# Variants of a minibinder against an Actinoplanes PASTA domain-containing protein

The target was a PASTA domain-containing protein from Actinoplanes.

Target sequence: MEVADAAGQQAGTVTAVQMPGTQVRPDVAAGIAEELMATGYVRIDGTGWLSNDTYAGGDQIDEVTEGEPGSVALRVTRDELFRSAS

Starting binder: SGEEERERRERRRRLLEIIKRAVEFARAKGLSAADEVRRRLLEALRSGIDDFDYIMALALRIVRDEYGEDSPEYKTFEKFIYSLFAAELARQFQ

The predicted pose of the binder on its target:
């Protein structure tokens, strides 16, 4: 499932989905983790060898096309995504 | 509480639609686990489970246990399941 940002740039591929109110903590800074758990999130694996995983909150998603693999369009640019702490 | 009950009924309806689509996809791909996915997901719903993350995890686990995490069958199913639940996530913010 490919992810495109608000500018049409590739942000990576979805590797996890969690719904709002999830108990599964994303690997981000503590204050950010609680916010993402409240909104739900997708985890995004970057396509470059220097890219860390990033997270988009449910509120940052514009549209989803279902399929194999389907696609996600974000409301924000990839710079606005939350980076993995590790 | 009437609004809360209406929301629970709508959540169960959406989960049922998602389950049907997941099973249809599994059958279309010829996955041997398709009948077990249907049976176990519907049983979970009947027992009162209305948690989207639980249903997603259960669906993925059934196919993963049958084919293995690295199999093309599981990876294809995982991609479709993620698309269904990402669409649900997006819909909750419209």
């Amino acid at each position: 499932m490919e992810v495109a940002d608000a500018a049409g740039q590739q942000a990576g591929t979805v590797t996890a989905v969690q719904m709002p109110g999830t108990q599964v903590r994303p690997d981000v800074a503590a204050g950010i983790a609680e916010e993402l758990m409240a909104t739900g999130y997708v985890r995004i694996d970057g396509t470059g060898w220097l890219s860390n995983d990033t997270y988009a909150g449910g509120d940052q998603i514009d549209e989803v096309t279902e399929g194999e693999p389907g696609s996600v369009a974000l409301r924000v640019t990839r710079d606005e995504l939350f980076r993995s702490a590790s | 509480s009437g609004e809360e009950e209406r929301e629970r009924r709508e959540r169960r309806r959406r989960l049922l639609e998602i389950i049907k689509r997941a099973v249809e996809f599994a059958r279309a791909k010829g996955l041997s686990a398709a009948d077990e996915v249907r049976r176990r997901l519907l049983e979970a719903l009947r027992s009162g489970i209305d948690d989207f993350d639980y249903i997603m995890a259960l669906a993925l686990r059934i196919v993963r246990d049958e084919y293995g995490e690295d199999s093309p069958e599981y990876k294809t199913f995982e991609k479709f399941i993620y698309s269904l639940f990402a669409a649900e996530l997006a819909r909750q913010f419209q």

Nothing here was measured; all structures and effects on binding were computed predictions.

## M56V/F80L

The predicted change in binding for M56V/F80L was a decrease, so the starting binder remained the working design. Met56, on binder helix 3, had rested against the target's Val17, whereas the shorter valine found no stable partner. On helix 4, Leu80 still met the target's Gly67, as phenylalanine had. Lost reach at position 56 seemed the likelier cause, though the edits were not separated.

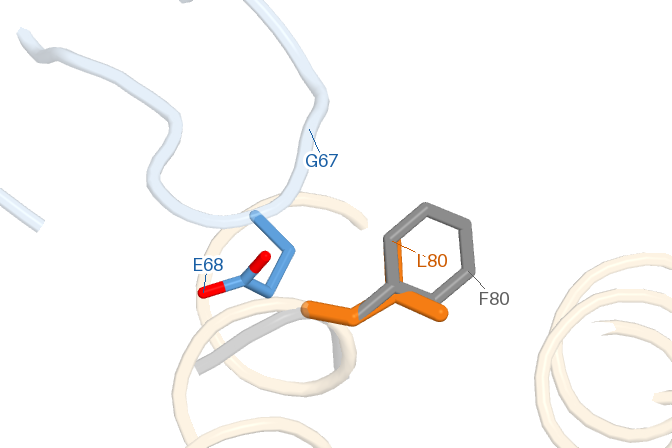
F80L beside target Gly67 and Glu68, with the old side chain in gray, the new in orange and target residues in blue. These views use one predicted model apiece and draw its polar contacts as dashes; the text goes by what most predictions agree on, which may be fewer bonds.

## F25D/L89N

When edited by F25D/L89N, the binder was predicted to bind far less strongly, and it could not be placed reliably on the target. Leu89, on binder helix 4, had nestled among the target's Met19, Pro20, Gly40, Tyr41, Gly58 and Ile61, a largely nonpolar site ill suited to an amide. Phe25, on binder helix 1, had lain against the target's Glu68, which aspartate might repel. Either edit could have done the damage.

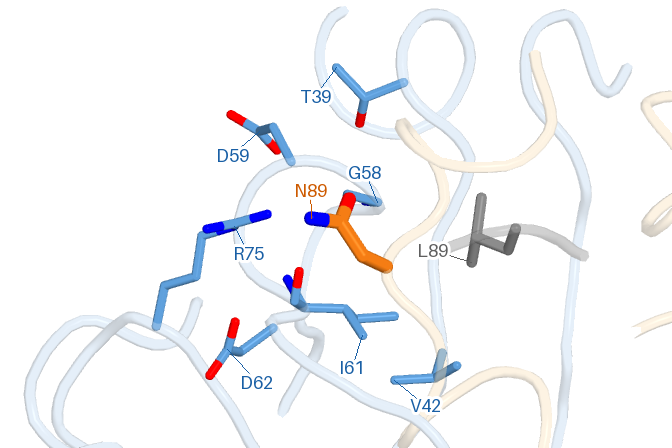
L89N laid onto the earlier design's pose, with target residues including Thr39, Val42, Gly58 and Ile61.

## R21K

R21K was expected to raise affinity for the target, and it entered the working design. On binder helix 1, arginine and lysine both formed a salt bridge with the target's Glu66. The charge pairing was preserved, so the contacts did not explain the gain.

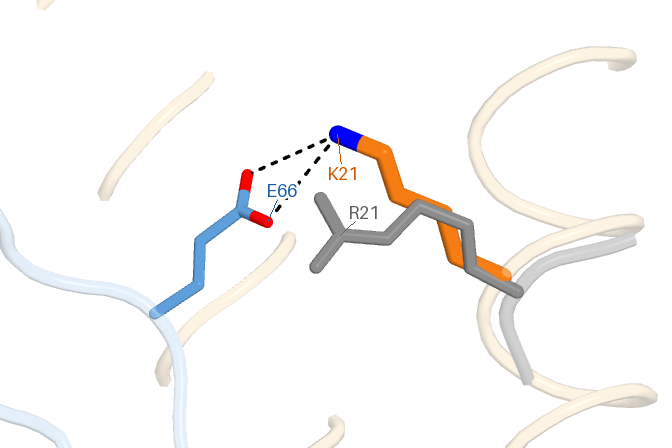
R21K beside the target's Glu66.

## D53E/L89R

With D53E/L89R, predicted affinity worsened sharply, and no dependable bound arrangement emerged. Asp53, on binder helix 3, had touched the target's Gln18 and Met19 and hydrogen-bonded to the latter's backbone, a geometry that the longer glutamate might upset. Arginine at binder position 89 brought a charge to leucine's mostly nonpolar site. Both mutants that made this position polar fared very badly, suggesting a hydrophobic anchor, although each carried another edit.

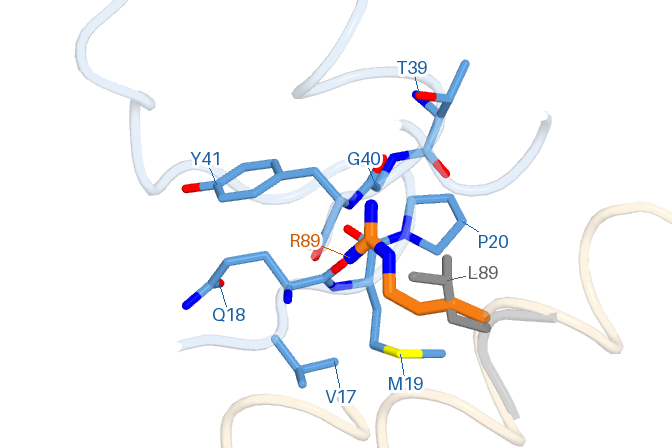
L89R laid onto the earlier design's pose, with target residues including Met19, Pro20, Gly40 and Tyr41.

## L84V/A86F

The sequence containing L84V/A86F was modelled as binding much more loosely. On binder helix 4, Ala86 had touched the target's Val64; phenylalanine also reached its Met1, Val14, Val17, Val42, Ile61 and Val72. Meanwhile, the binder's Val84 only grazed the target's Glu66, where leucine had sat firmly, and its Tyr82 lost the target's Ala16. More contacts did not mean a better fit: the ring may have crowded a spot where the helix needed to lie close.

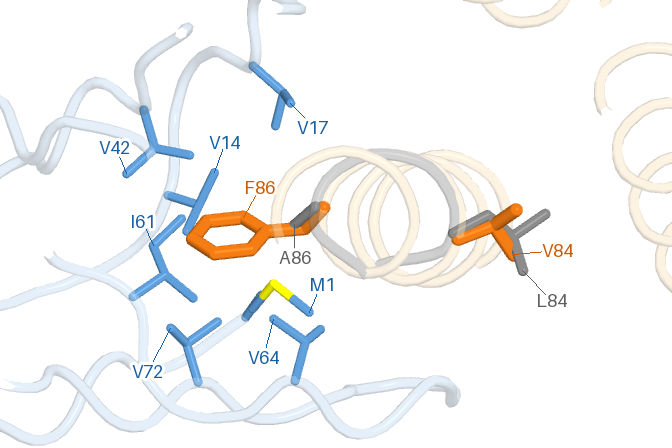
A86F and L84V, with target residues including Val14, Val17, Val42, Ile61 and Val64.

## S83A/Q92I

For S83A/Q92I, the computed effect on binding was a decrease. Ser83, on binder helix 4, had leaned on the target's Glu66 and hydrogen-bonded to the backbone of its Gly67. Alanine, lacking the hydroxyl, made only glancing contacts. Farther along the helix, Ile92 met the target's Pro20 just as glutamine had, making the lost hydrogen bond the more obvious suspect.

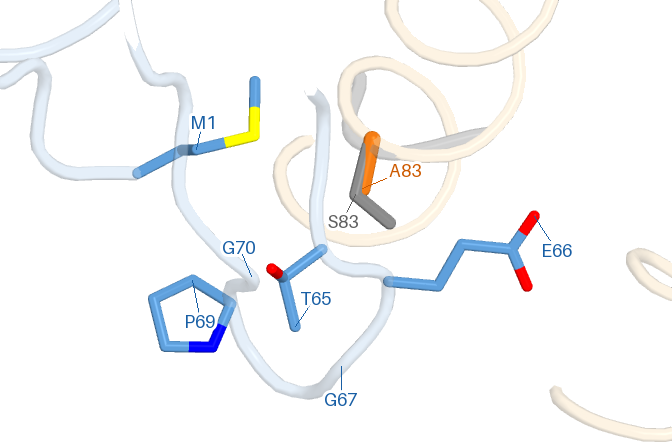
S83A among target residues including Glu66, Gly67 and Pro69.

## D53S/F85V

Once edited by D53S/F85V, the binder was predicted to bind less strongly. Its Ser53 scarcely reached the target's Met19 and lacked aspartate's backbone hydrogen bond. On binder helix 4, Val85 settled against the target's Val17 and Met19, which phenylalanine had only brushed, but those residues lost contact with the binder's Met56 and Leu89, respectively. The new packing apparently did not cover the losses.

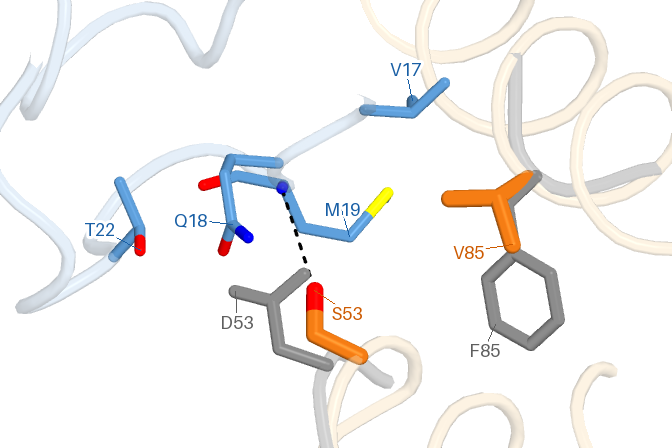
D53S and F85V with target Val17, Gln18, Met19 and Thr22.

## S83A

S83A alone was expected to lower affinity. The hydrogen bond to the target's Gly67 backbone disappeared again, and again the binder's Phe80 and Leu84 came away from the target's Gly67 and Glu66. This mutant isolated the serine, whose hydroxyl probably held that stretch of helix 4 against the target loop.

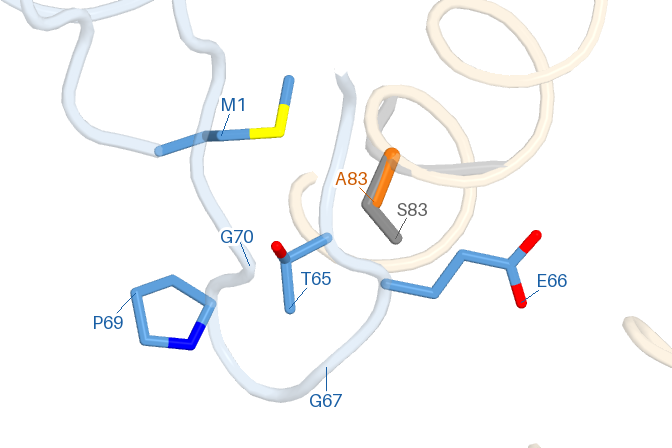
S83A with target Met1, Thr65, Glu66, Gly67, Pro69 and Gly70.

## F25I/Y82K

After F25I/Y82K, computed affinity worsened. Tyr82, on binder helix 4, had lain along the target strand from Val14 to Val17, hydrogen-bonding to the backbone of its Thr15. Lysine also made that bond but otherwise packed only against the target's Val17. The binder's Ile25 lost the contact that phenylalanine had made with the target's Glu68. Both edits gave up packing, and either could have mattered.

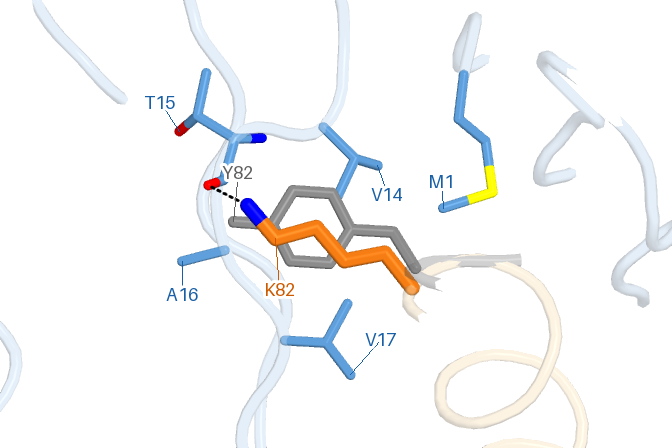
Y82K beside target Met1 and Val14 through Val17.

## F80Y

The sequence containing F80Y bound about as tightly in the prediction, and the edit was not kept. Either ring at binder position 80 rested on the target's Gly67. Glycine leaves its backbone exposed to packing, and the added hydroxyl appeared to contribute little.

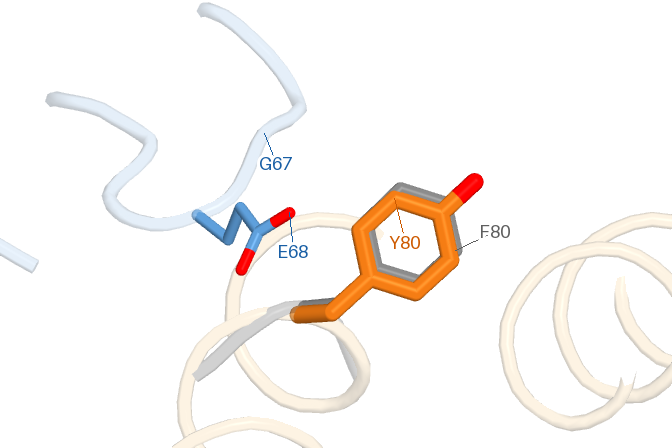
F80Y beside target Gly67 and Glu68.

## Y82L/A87I

The predicted change in binding for Y82L/A87I was essentially none, leaving the working design as it was. The binder's Leu82 covered the target's Thr15, Ala16 and Val17, without tyrosine's hydrogen bond or its contact with target Val14. Ile87, on binder helix 4, touched the target's Val64 and Glu66, as alanine had. Unless the edits offset each other, the tyrosine's hydrogen bond was dispensable.

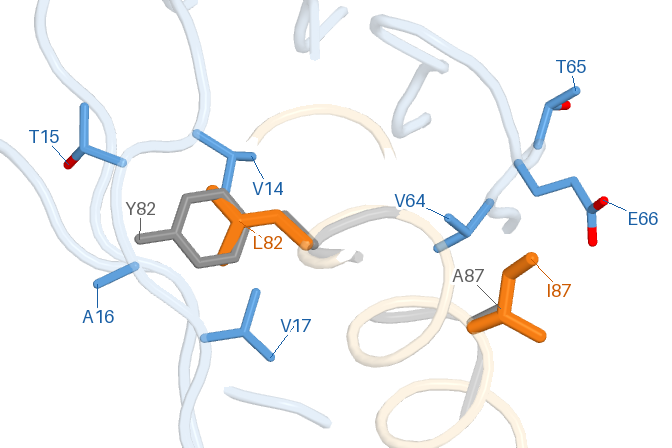
Y82L and A87I with target Val14 through Val17 and Val64 through Glu66.

## K29T/S83H

Edited by K29T/S83H, the binder was expected to hold the target less strongly. Threonine removed the salt bridge between Lys29, on binder helix 1, and the target's Glu68. The binder's His83 touched the target's Met1 and Glu66 but made no hydrogen bond to its Gly67. The binder's Phe25, Phe80 and Leu84 also lost their contacts with that loop. This resembled S83A, though the missing charge may have added to the cost.

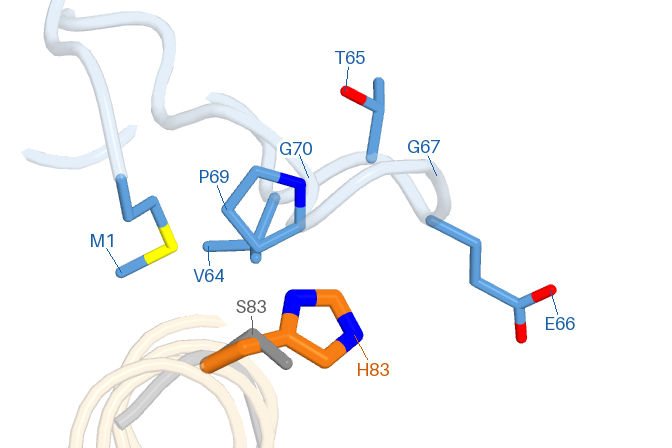
S83H among target residues including Met1, Glu66 and Gly67.

## M56Q/Y82L

M56Q/Y82L was expected to raise affinity, and both edits joined R21K in the working design. Where methionine had simply touched the target's Val17, the binder's Gln56 hydrogen-bonded to its backbone, a good use for an amide beside a strand. The binder's Leu82 gave up tyrosine's hydrogen bond but still covered target Val14 through Val17, and its Phe85 closed onto target Val17 and Met19. Since Y82L had been neutral alongside A87I, glutamine was the plausible contributor, but it was never tested alone.

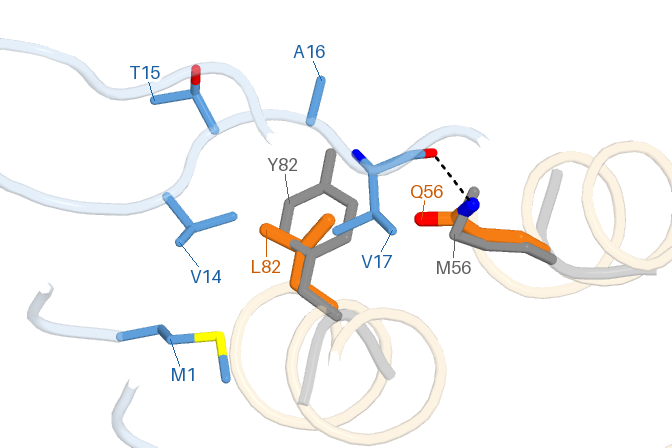
Y82L and M56Q with target Met1 and Val14 through Val17.

## D53L/F80L

With D53L/F80L, modelled affinity worsened greatly. The binder's Leu53 only skimmed the target's Gln18 and Val24 and could not replace aspartate's hydrogen bond to target Met19. Its Phe85 lost that methionine too, while Leu80 retained the contact with target Gly67. That pointed toward position 53, although F80L had now appeared in two poorer mutants and could not be cleared.

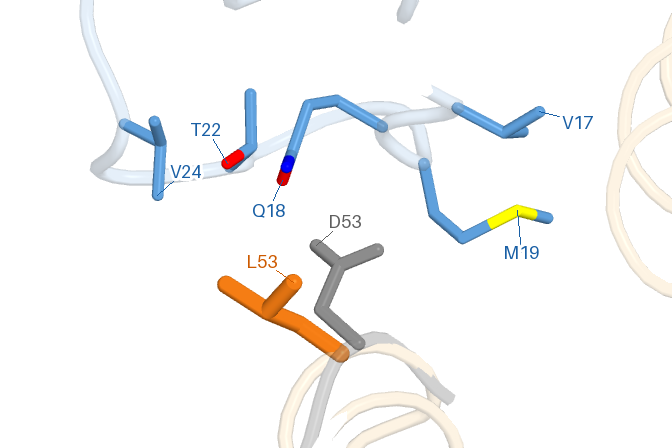
D53L among target residues including Gln18, Met19, Thr22 and Val24.

## L84F/F85I

The sequence containing L84F/F85I was predicted to bind more loosely. Both binder positions kept their target partners: Glu66 for position 84, and Val17 and Met19 for position 85. The binder's Gln92 shifted from target Pro20 to Met19, and its Ala86 picked up target Val17. These rearrangements offered no clear explanation.

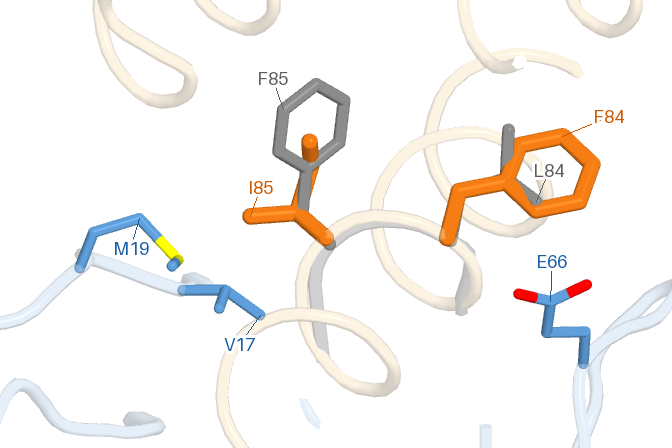
F85I and L84F with target Val17, Met19 and Glu66.

## F80M

For F80M, the computed change in binding was negligible, so phenylalanine stayed. Methionine lay against the target's Gly67 as the ring had, suggesting that this binder position did not require an aromatic side chain.

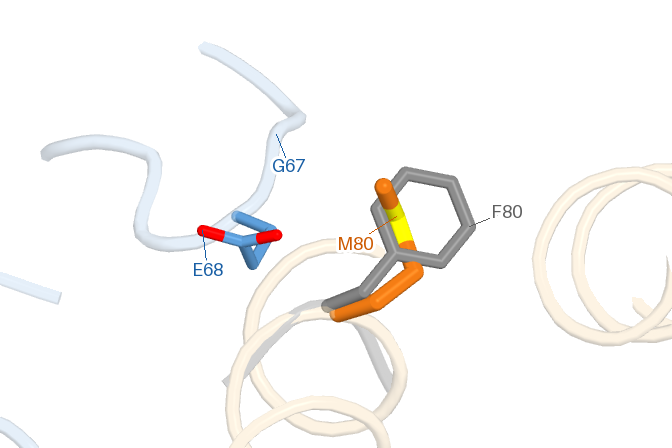
F80M beside target Gly67 and Glu68.

## L82K

When edited by L82K, the binder was predicted to bind less strongly. Lysine gained a hydrogen bond to the target's Thr15 backbone, but packing that had spanned target Val14 through Val17 shrank to Val17 alone. As a single edit, this was the clearest sign that nonpolar coverage of the strand was worth more than that bond.

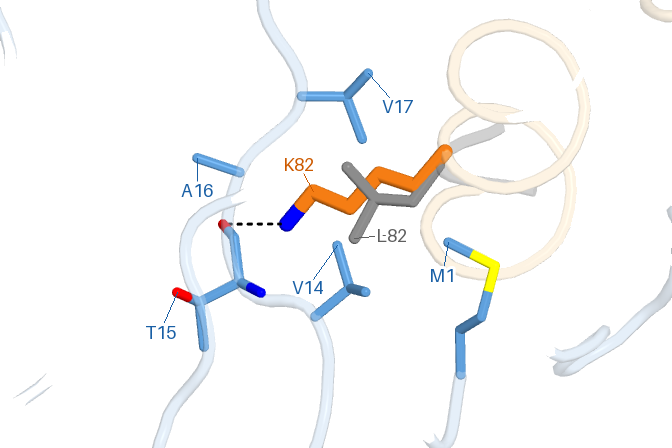
L82K beside target Met1 and Val14 through Val17.

## K79S/F93A

K79S/F93A was expected to raise affinity, and both edits were carried forward. On binder helix 4, Lys79 had only grazed the target's Gly67, and serine stayed similarly peripheral. The binder's Phe93 had touched the target's Pro20, Thr39, Gly58 and Asp59, of which alanine kept only Gly58. A bulky ring may have suited that partly polar patch poorly, but the contacts neither explained the gain nor showed which edit supplied it.

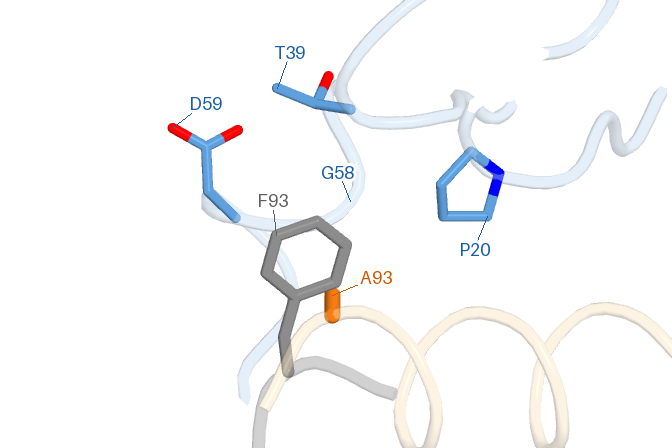
F93A with target Pro20, Thr39, Gly58 and Asp59.

## R21K/M56Q/K79S/Y82L/F93A

The best design in the series combined R21K/M56Q/K79S/Y82L/F93A. Its predicted binding was far better than the starting binder's, and its interface was modelled with confidence.

Final binder: SGEEERERRERRRRLLEIIKKAVEFARAKGLSAADEVRRRLLEALRSGIDDFDYIQALALRIVRDEYGEDSPEYKTFESFILSLFAAELARQAQ

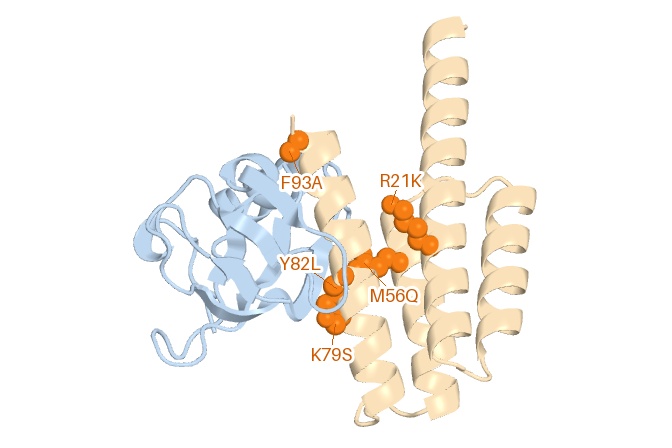
The whole final complex, with the target in pale blue, the binder in pale orange and side chains that differ from the start as orange spheres.

## What this target wanted from a binder

The predictions favored nonpolar packing from binder helix 4, with Leu89 in the site around the target's Met19, Tyr41 and Ile61, Leu82 along its Val14 to Val17 strand, and Phe85 against its Val17 and Met19. They also favored polar side chains able to reach the target's backbone: binder Ser83 to target Gly67, binder Asp53 to target Met19, and binder Gln56 to target Val17. On binder helix 1, Lys21 and Lys29 paired with the target's Glu66 and Glu68, and Phe25 rested against the latter.

Binder position 80 accepted phenylalanine, tyrosine or methionine, and small residues sufficed at 79 and 93. The clearest things to avoid were lysine at 82 and losing the serine at 83, both tested singly. On the less direct evidence of paired edits, the predictions also disfavored a polar or charged residue at 89, a bulky ring at 86, and replacing the binder's Asp53, Phe25, Lys29, Leu84 or Phe85.